Interviewer: The target is the twin-arginine leader-binding protein DmsD from an uncultured Clostridium species: MEEREFLQAFMEYRCGIYYWLKNLYISEPTKEQLIEIINTCREQKLDNTIPVCEGEFVNFFKGIDKRSINKLHKEIKVEYARLFLGPKHVPAPPFESVYRTKTRHMFGETTTEVRKLYKNAGLKIEAKDNLPDDFIGYELEFMYYLSFEALRALNEGDEVVLDKVIKYQYHFIKEHLNTWIKDFTKDIFENTTMEYFKVVANLTNEFIKDDYNNIENLI

The starting binder is a nanobody: QVQLQESGGGLVQAGGSLRVSCAASGRTVSDLITAWFRQAPGKEREFLAAMYPGGFTYYGDSVRGRFTISRDYAKNSVDLQLDGLRPEDTAVYYCAARTKGRGSVSADSYDYWGQGTQVTVSS

Backbone model:
């Protein structure tokens, strides 16, 4: 019971951060999603125990004037398209296979690898836009899904599923996210002038690093 | 083998602040689950705070918002900042560690212990 409370707090934390990250990458964020994050961040207490990049993210969103939300939203949509979609040179291609090949091509062997992992976990990605399965939005959605499953297993006392899911997350970070997330977020940070994308990139990189070290301890 | 040494205890007035430190040797603090406990005379050992190797922190209800756990990599230490101190915070403060696991508020789950440092809060 006492060990369960600590682990539950950790899993709730992780689930929340993955929820933010998957929504900010899987598509251009909606105005409603931005407002939700603003409201959540304004209710958060900041102190010196919060990781620096998370604190910077929270402070950025706390400081957004909601009267300017329409303008900010339009600017984010334009820059999202420029950074990730094209049509010209894409400064930060959001696909694992691009970073793992010398030619920076999509639809490589990593796409097949992650598809198998999603299927083995019982997750089917709906291919609405013909995006490959190794798109950052889908990889983060997979981590969110597994974090949610870990919380359910913990609440139900299902130790077998909990251990299996934590192991699955560790494997996925080690074999997939860690192979490219640093380079991907560096491309974002170096190719944008918008503070929004800088704080998102920094949170993404540092949280994945920290989460790997935290869950490595659990396996 | 992990060895832990607490320091920074002392006498402080109510409402004051104090920083206690736990120097680790034998392993880096970034490879340990570390925790702080305290024990007042005639009472059982009470969990205060813990930190995972990747930096996630967890606090006991009695100290949440007043105490802050942190690491100092240069000193290889885990520190506890004690703010808003009250006479009931008077106790011996103990550092504890384990090398692997889910973390725990139970003292029995920790393998390595320091000798403690006394904190006394006067009215």
């Amino acid at each position: 019971m006492e060990e369960r409370e600590f682990l539950q707090a950790f899993m709730e934390y992780r689930c929340g951060i993955y929820y933010w990250l998957k929504n900010l990458y899987i598509s251009e964020p909606t105005k409603e999603q931005l407002i939700e994050i603003i409201n959540t961040c304004r209710e958060q207490k900041l102190d010196n125990t919060i990781p620096v990049c998370e604190g910077e993210f929270v402070n950025f969103f706390k400081g957004i004037d909601k009267r300017s939300i329409n303008k900010l939203h339009k600017e984010i949509k334009v820059e999202y398209a420029r950074l990730f979609l094209g049509p010209k040179h894409v400064p930060a291609p959001p696909f694992e296979s691009v970073y793992r090949t010398k030619t920076r091509h999509m639809f490589g062997e990593t796409t097949t690898e992650v598809r198998k992992l999603y299927k083995n976990a019982g997750l089917k990605i709906e291919a609405k836009d013909n995006l490959p399965d190794d798109f950052i939005g889908y990889e983060l959605e997979f981590m969110y899904y597994l974090s949610f499953e870990a919380l359910r297993a913990l609440n139900e006392g299902d130790e077998v599923v909990l251990d299996k899911v934590i192991k699955y997350q560790y494997h996925f970070i080690k074999e997939h996210l860690n192979t490219w997330i640093k380079d991907f977020t560096k491309d974002i940070f170096e190719n944008t002038t918008m503070e929004y994308f800088k704080v998102v990139a920094n949170l993404t990189n540092e949280f994945i690093k920290d989460d790997y070290n935290n869950i490595e301890n659990l396996i | 083998q992990v060895q832990l040494q607490e320091s920074g205890g002392g006498l402080v007035q109510a409402g004051g602040s104090l920083r206690v430190s736990c120097a680790a040797s034998g392993r880096t603090v970034s490879d340990l689950i570390t925790a702080w406990f305290r024990q007042a005379p005639g009472k059982e050992r009470e969990f205060l705070a813990a930190m995972y190797p990747g930096g996630f922190t967890y606090y006991g209800d009695s100290v949440r918002g007043r105490f802050t756990i942190s690491r100092d990599y240069a000193k290889n230490s885990v520190d506890l900042q004690l703010d808003g101190l009250r006479p009931e915070d008077t106790a011996v403060y103990y550092c504890a560690a384990r090398t692997k696991g889910r973390g725990s508020v139970s003292a029995d789950s920790y393998d390595y212990w320091g000798q403690g440092t006394q904190v006394t809060v006067s009215s």

Where does it sit?

Designer: Mainly against helices, where the target offers a hydrophobic patch at F6, A9, F10 and Y13, polar side chains at N214 and N217, and acidic ones at E159 and D163. Numbering is sequential along each chain, not by an antibody scheme. Every structure and outcome here is computed rather than measured.

Interviewer: How does Y58->R in the binder's CDR2 rate: helpful, harmful or neutral?

Designer: Very harmful, by prediction. The tyrosine rests against the target's E5, F6 and A9, and with arginine the binder has no reliable placement. Although arginine could in principle pair with the target's E5, this patch seems to prefer an aromatic ring.

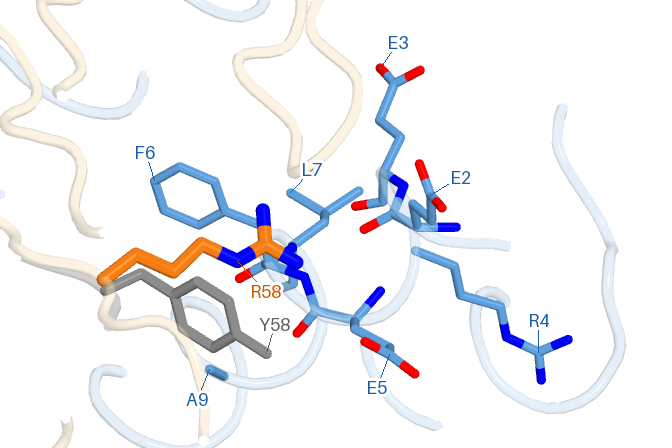
Y58->R is laid onto the earlier pose, with the old side chain gray, the new one orange, and target residues including E5, F6 and A9 blue. These views use one predicted model apiece and draw its polar contacts as dashes; the discussion ignores those that don't recur across predictions.

Interviewer: Would G55->P disrupt binding?

Designer: Yes, predicted binding is severely disrupted. The glycine's backbone hydrogen-bonds to the target's N214, whereas the proline variant finds no convincing fit. Proline lacks a backbone NH and restricts how the chain bends, either of which could spoil this CDR2 turn.

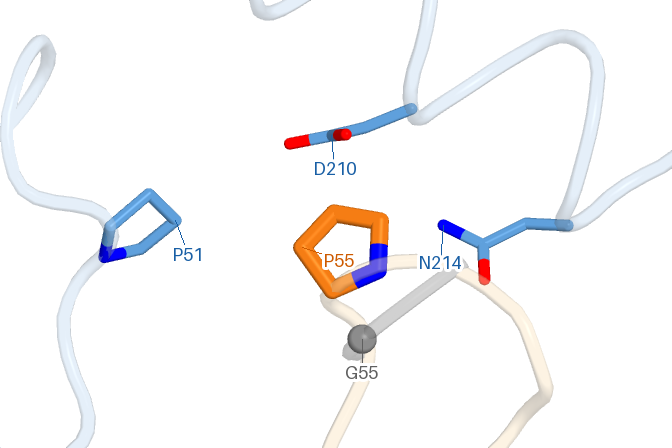
G55->P is laid onto the earlier pose near the target's P51, D210 and N214.

Interviewer: Does Y59->G compromise binding relative to the starting design?

Designer: Yes, it is predicted to. This CDR2 tyrosine only grazes the target's T49, yet with glycine the binder's placement becomes uncertain. So faint a contact hardly explains the loss; the ring may instead support the nanobody's own structure.

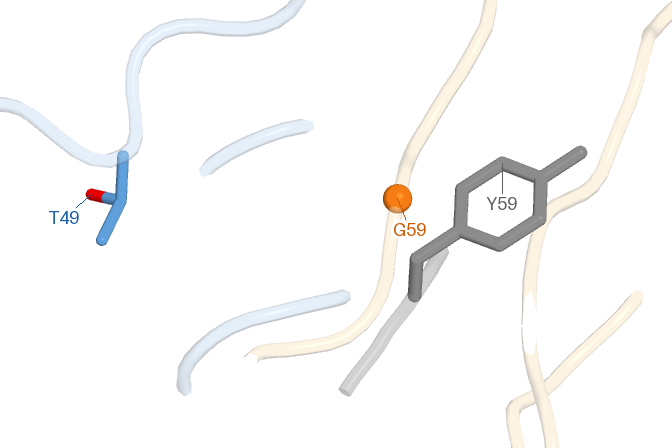
Y59->G is shown beside the target's T49.

Interviewer: Would P53->N with S104->A strengthen the grip?

Designer: Yes, the modelled grip is stronger, and this variant becomes the current lead. In CDR2, proline merely leans on the target's N217, while asparagine hydrogen-bonds to it. In CDR3, serine skims the target's E3 and F6, while alanine settles against F6 and makes a backbone hydrogen bond to E3.

The binder's V105 gains the same kinds of contact with those two residues, and its K100 meets the target's N217, though its A50 loses touch with the target's F6. Both mutations carry forward, and neither can take sole credit.

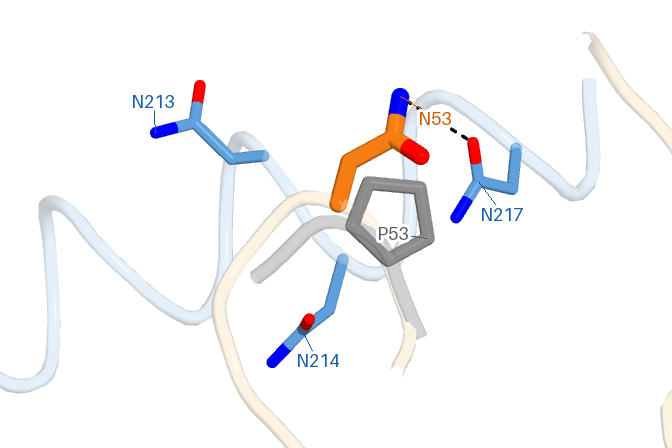
P53->N is shown with the target's N213, N214 and N217.

Interviewer: On that lead, does Y58->R with V105->I help, hurt or make no difference?

Designer: It hurts predicted binding badly. In the lead, the binder's Y58 touches the target's F6, A9 and N48, and its V105 lies against the target's E2, E3 and F6, with a backbone bond to E3. The variant has no dependable docking position. Arginine was damaging alone, so it may be responsible again, and the isoleucine cannot be judged separately.

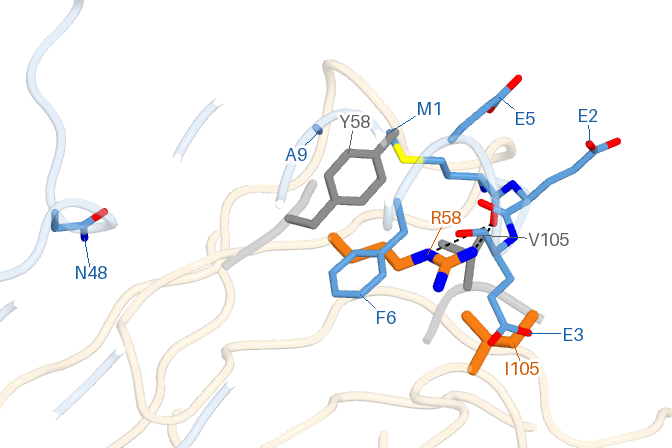
Y58->R and V105->I are shown with the target's E2, E3, F6, A9 and N48.

Interviewer: Would G54->N disrupt binding to the target?

Designer: Yes, heavily, in the prediction. Glycine's backbone bonds to the target's N214. Asparagine instead makes a backbone bond to the target's Y13 and contacts its Y13, F207 and D210. The whole binder shifts, and its N53 trades the target's N217 for N214 and D210, while its I33 and Y52 lose the target's N217 and N214, respectively. I infer that making room for a side chain here pulls the loop out of register.

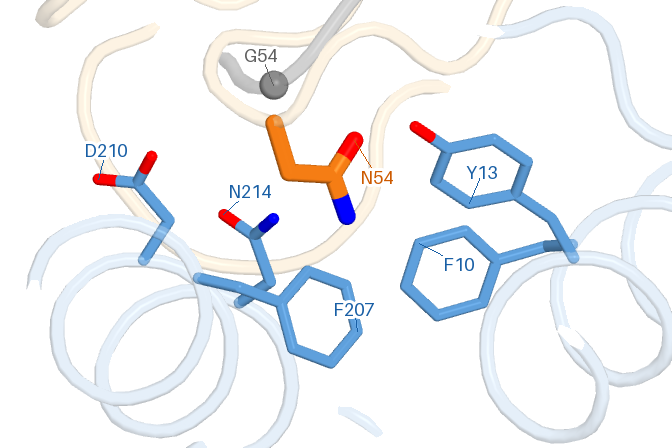
G54->N is shown near the target's Y13, F207, D210 and N214, with the old binder laid onto the new pose.

Interviewer: Does Y52->F compromise binding relative to the current lead?

Designer: Yes, the computed loss is large. This CDR2 tyrosine lies against the target's F6, F10 and N214, and phenylalanine keeps only F6 and N214. The binder's G55 loses its bond to the target's N214, and its K100 lets go of the target's N217 and I219, although its R102 gains a bond to the backbone of the target's L218. The hydroxyl has no evident hydrogen-bond partner on the target, so it may matter by positioning the ring or nearby loops.

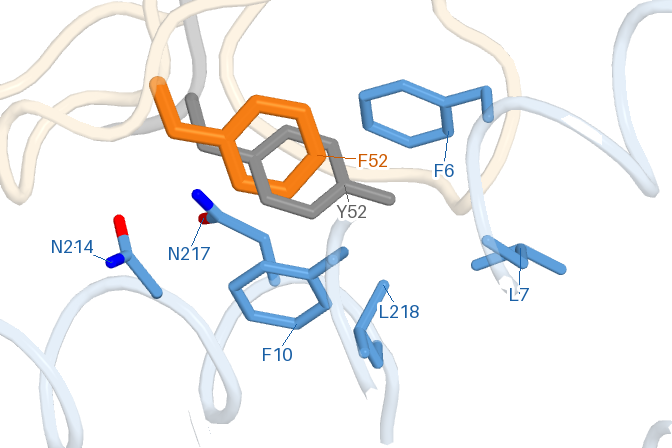
Y52->F is shown among the target's F6, F10, N214 and N217.

Interviewer: Would N53->F with A107->E tighten the binder's hold?

Designer: No, the predicted hold is far weaker. Phenylalanine gives up the hydrogen bond to the target's N217, lying against its N213 and N214 with a backbone bond to the latter. The binder's G54 and G55 both lose their own bonds to that N214. Binder position 107 in CDR3 makes no lasting contact either way, which points toward the phenylalanine, though added negative charge could also be unwelcome near this acidic site.

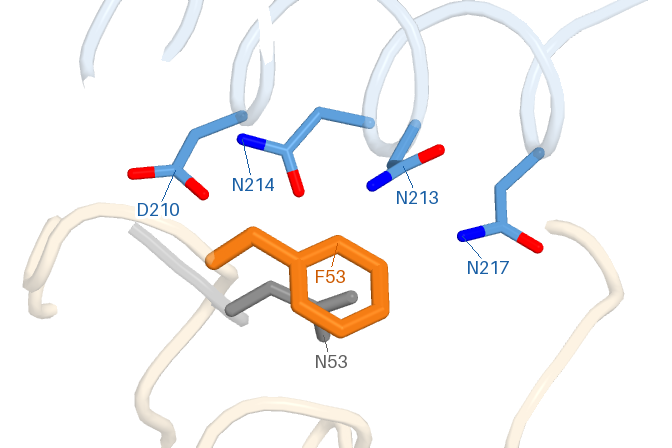
N53->F is shown near the target's N213, N214 and N217, with the old binder laid onto the new pose.

Interviewer: How would you rate F56->L with Y58->L?

Designer: It is expected to hurt greatly. The binder's F56 covers the target's F6, A9, F10 and Y13, and its Y58 meets the target's F6, A9 and N48. With leucines, no trustworthy complex emerges. Hydrophobicity alone appears insufficient, perhaps because flat rings cover this aromatic patch better, but the two mutations cannot be separated.

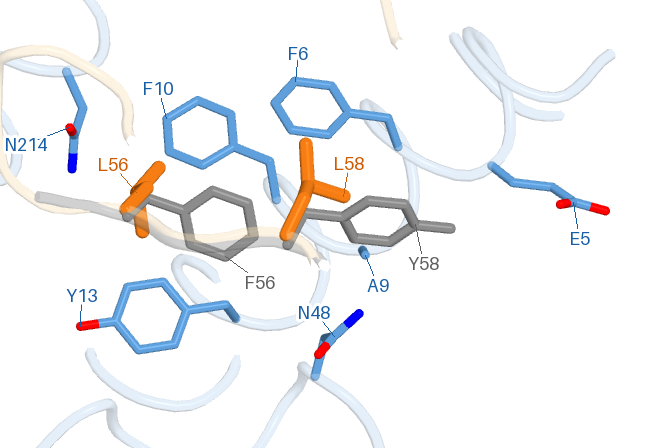
F56->L and Y58->L are laid onto the earlier pose by the target's F6, A9, F10, Y13 and N48.

Interviewer: Would V105->L disrupt binding?

Designer: No, predicted binding looks about the same, and the lead keeps valine. Valine touches the target's E2, E3 and F6 and bonds to E3 through its backbone, while leucine touches the target's M1 and F6. The binder's Y52 also gains contact with the target's N217 as its K100 loses it. This spot by the target's N-terminus seems to have room for a larger aliphatic side chain.

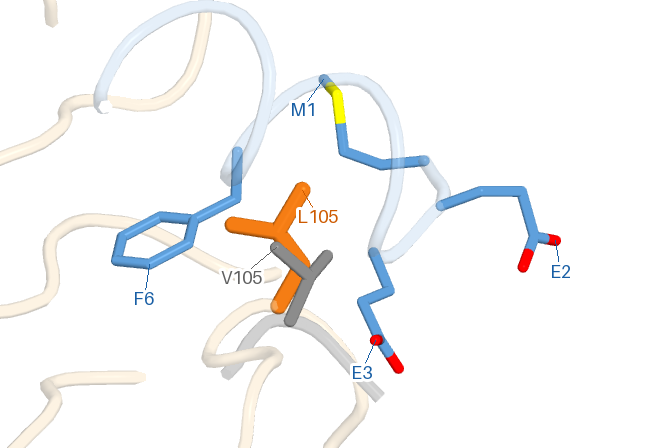
V105->L is shown with the target's M1, E2, E3 and F6.

Interviewer: Does N53->L compromise the current lead?

Designer: Yes, modelled binding falls sharply. Leucine makes a backbone bond to the target's N214 in place of asparagine's bond to the target's N217. The binder's I33 also loses that N217, and its G55 and R64 lose bonds to the target's N214 and N48, respectively. Leucine is close to asparagine in size, so polarity probably matters: like proline and phenylalanine, it has no side-chain group for hydrogen bonding.

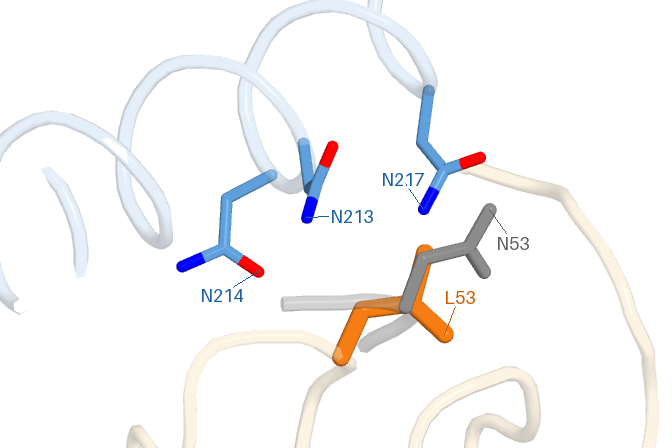
N53->L is shown beside the target's N213, N214 and N217.

Interviewer: Would R102->I with S106->A, both in CDR3, strengthen the grip?

Designer: No, the predicted grip weakens drastically. The arginine forms salt bridges with the target's E159 and D163 and lies along its L7 and L218, while the serine's backbone bonds to the target's E3. The variant cannot be placed with any certainty. Alanine could still offer that backbone bond, so the missing charge is the likelier cause, though it is not isolated.

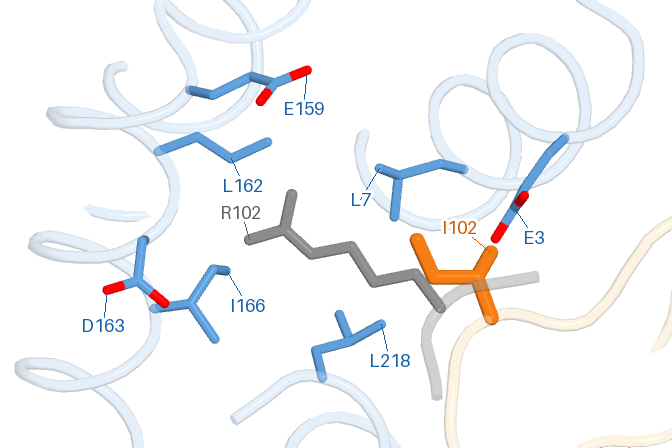
R102->I is shown with the target's L7, E159, D163 and L218.

Interviewer: Is I33->N in CDR1 helpful, harmful or neutral?

Designer: Very helpful, by prediction, and it joins N53 and A104 in the current lead. Isoleucine only rests against the target's N217, whereas asparagine hydrogen-bonds to it. The binder's Y52 now reaches that residue too, and its N53 meets the target's N213. Its K100 moves from the target's N217 and I219 to E216, and its R64 loses a bond to the target's N48. An amide can both donate and accept hydrogen bonds, which plausibly makes it a better neighbour for the target's amide than a hydrocarbon is.

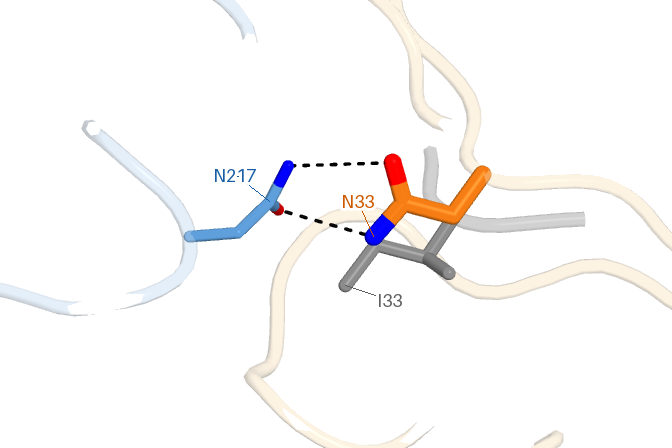
I33->N is shown beside the target's N217.

Interviewer: Would F56->L with Y58->H disrupt that lead's binding?

Designer: Yes, the predicted disruption is severe. In the lead, the binder's F56 spans the target's F6, A9, F10 and Y13, and its Y58 covers the target's M1, E5, F6 and A9. The variant has no well-defined binding position. Histidine keeps a ring, but a smaller, more polar one. Since both variants carrying L56 also alter position 58, the blame remains unassigned.

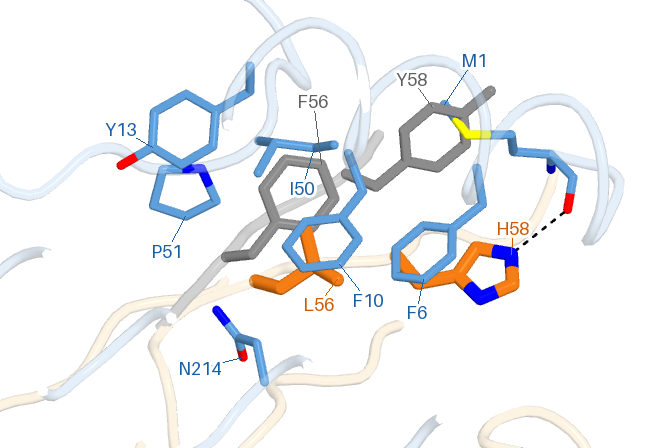
F56->L and Y58->H are shown with the target's M1, F6, F10 and Y13.

Interviewer: Does Y52->E with G101->R compromise binding?

Designer: Yes, by a wide computed margin. The tyrosine contacts the target's F6, F10, N214 and N217, and the CDR3 glycine's backbone bonds to that N217. With both replaced, no credible arrangement appears. Glutamate would put a charge against aromatic rings, and arginine may crowd a close backbone approach; either could suffice.

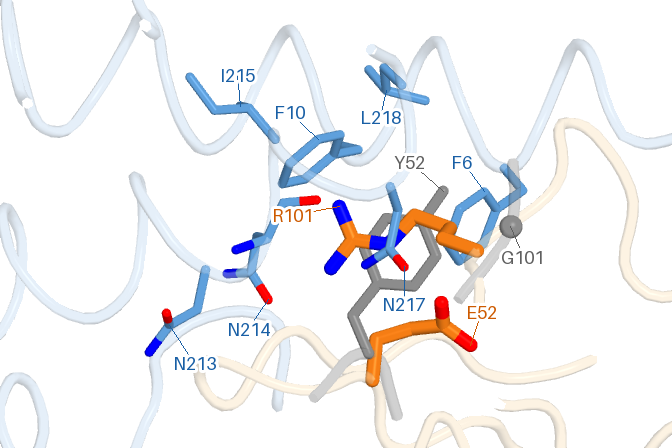
Y52->E and G101->R are laid onto the earlier pose near the target's F6, F10, N214 and N217.

Interviewer: Which design comes out best overall?

Designer: The one carrying I33->N, P53->N and S104->A, which has a confidently modelled interface and is predicted to bind far better than the start: QVQLQESGGGLVQAGGSLRVSCAASGRTVSDLNTAWFRQAPGKEREFLAAMYNGGFTYYGDSVRGRFTISRDYAKNSVDLQLDGLRPEDTAVYYCAARTKGRGAVSADSYDYWGQGTQVTVSS

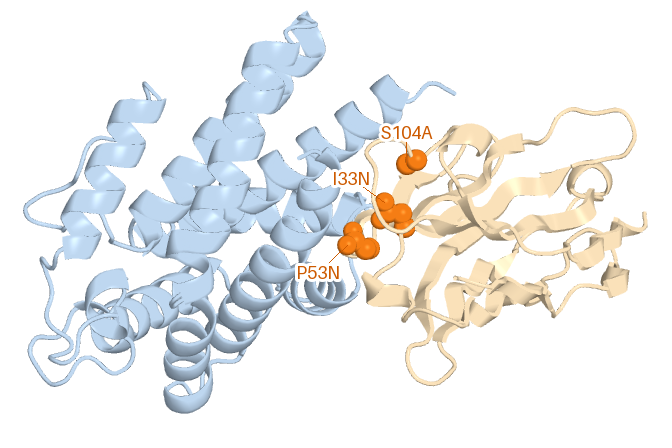
The final complex shows the target in pale blue and the binder in pale orange, with the side chains changed by I33->N, P53->N and S104->A as orange spheres.

Interviewer: So what does this target want from a binder?

Designer: The predictions favor hydrogen-bonding partners around the target's N217, supplied by asparagines at binder positions 33 and 53. They favor aromatic cover for the target's F6 patch, from the binder's Y52, F56 and Y58, and glycines at binder positions 54 and 55 to bring the backbone up to the target's N214. In CDR3, the favored design keeps G101 against the target's N217, R102 paired with the target's E159, and the backbone of residues 104 to 106 bonded to the target's E3, with A104 and V105 against the target's F6.

On the binder, leucine looks tolerable at 105. The predictions argue against hydrophobic side chains at 33 and 53, replacing the glycines at 54 and 55, dropping the hydroxyl at 52, or putting arginine at 58. They also discourage replacing F56, G101 or R102, though that evidence comes only from paired mutations.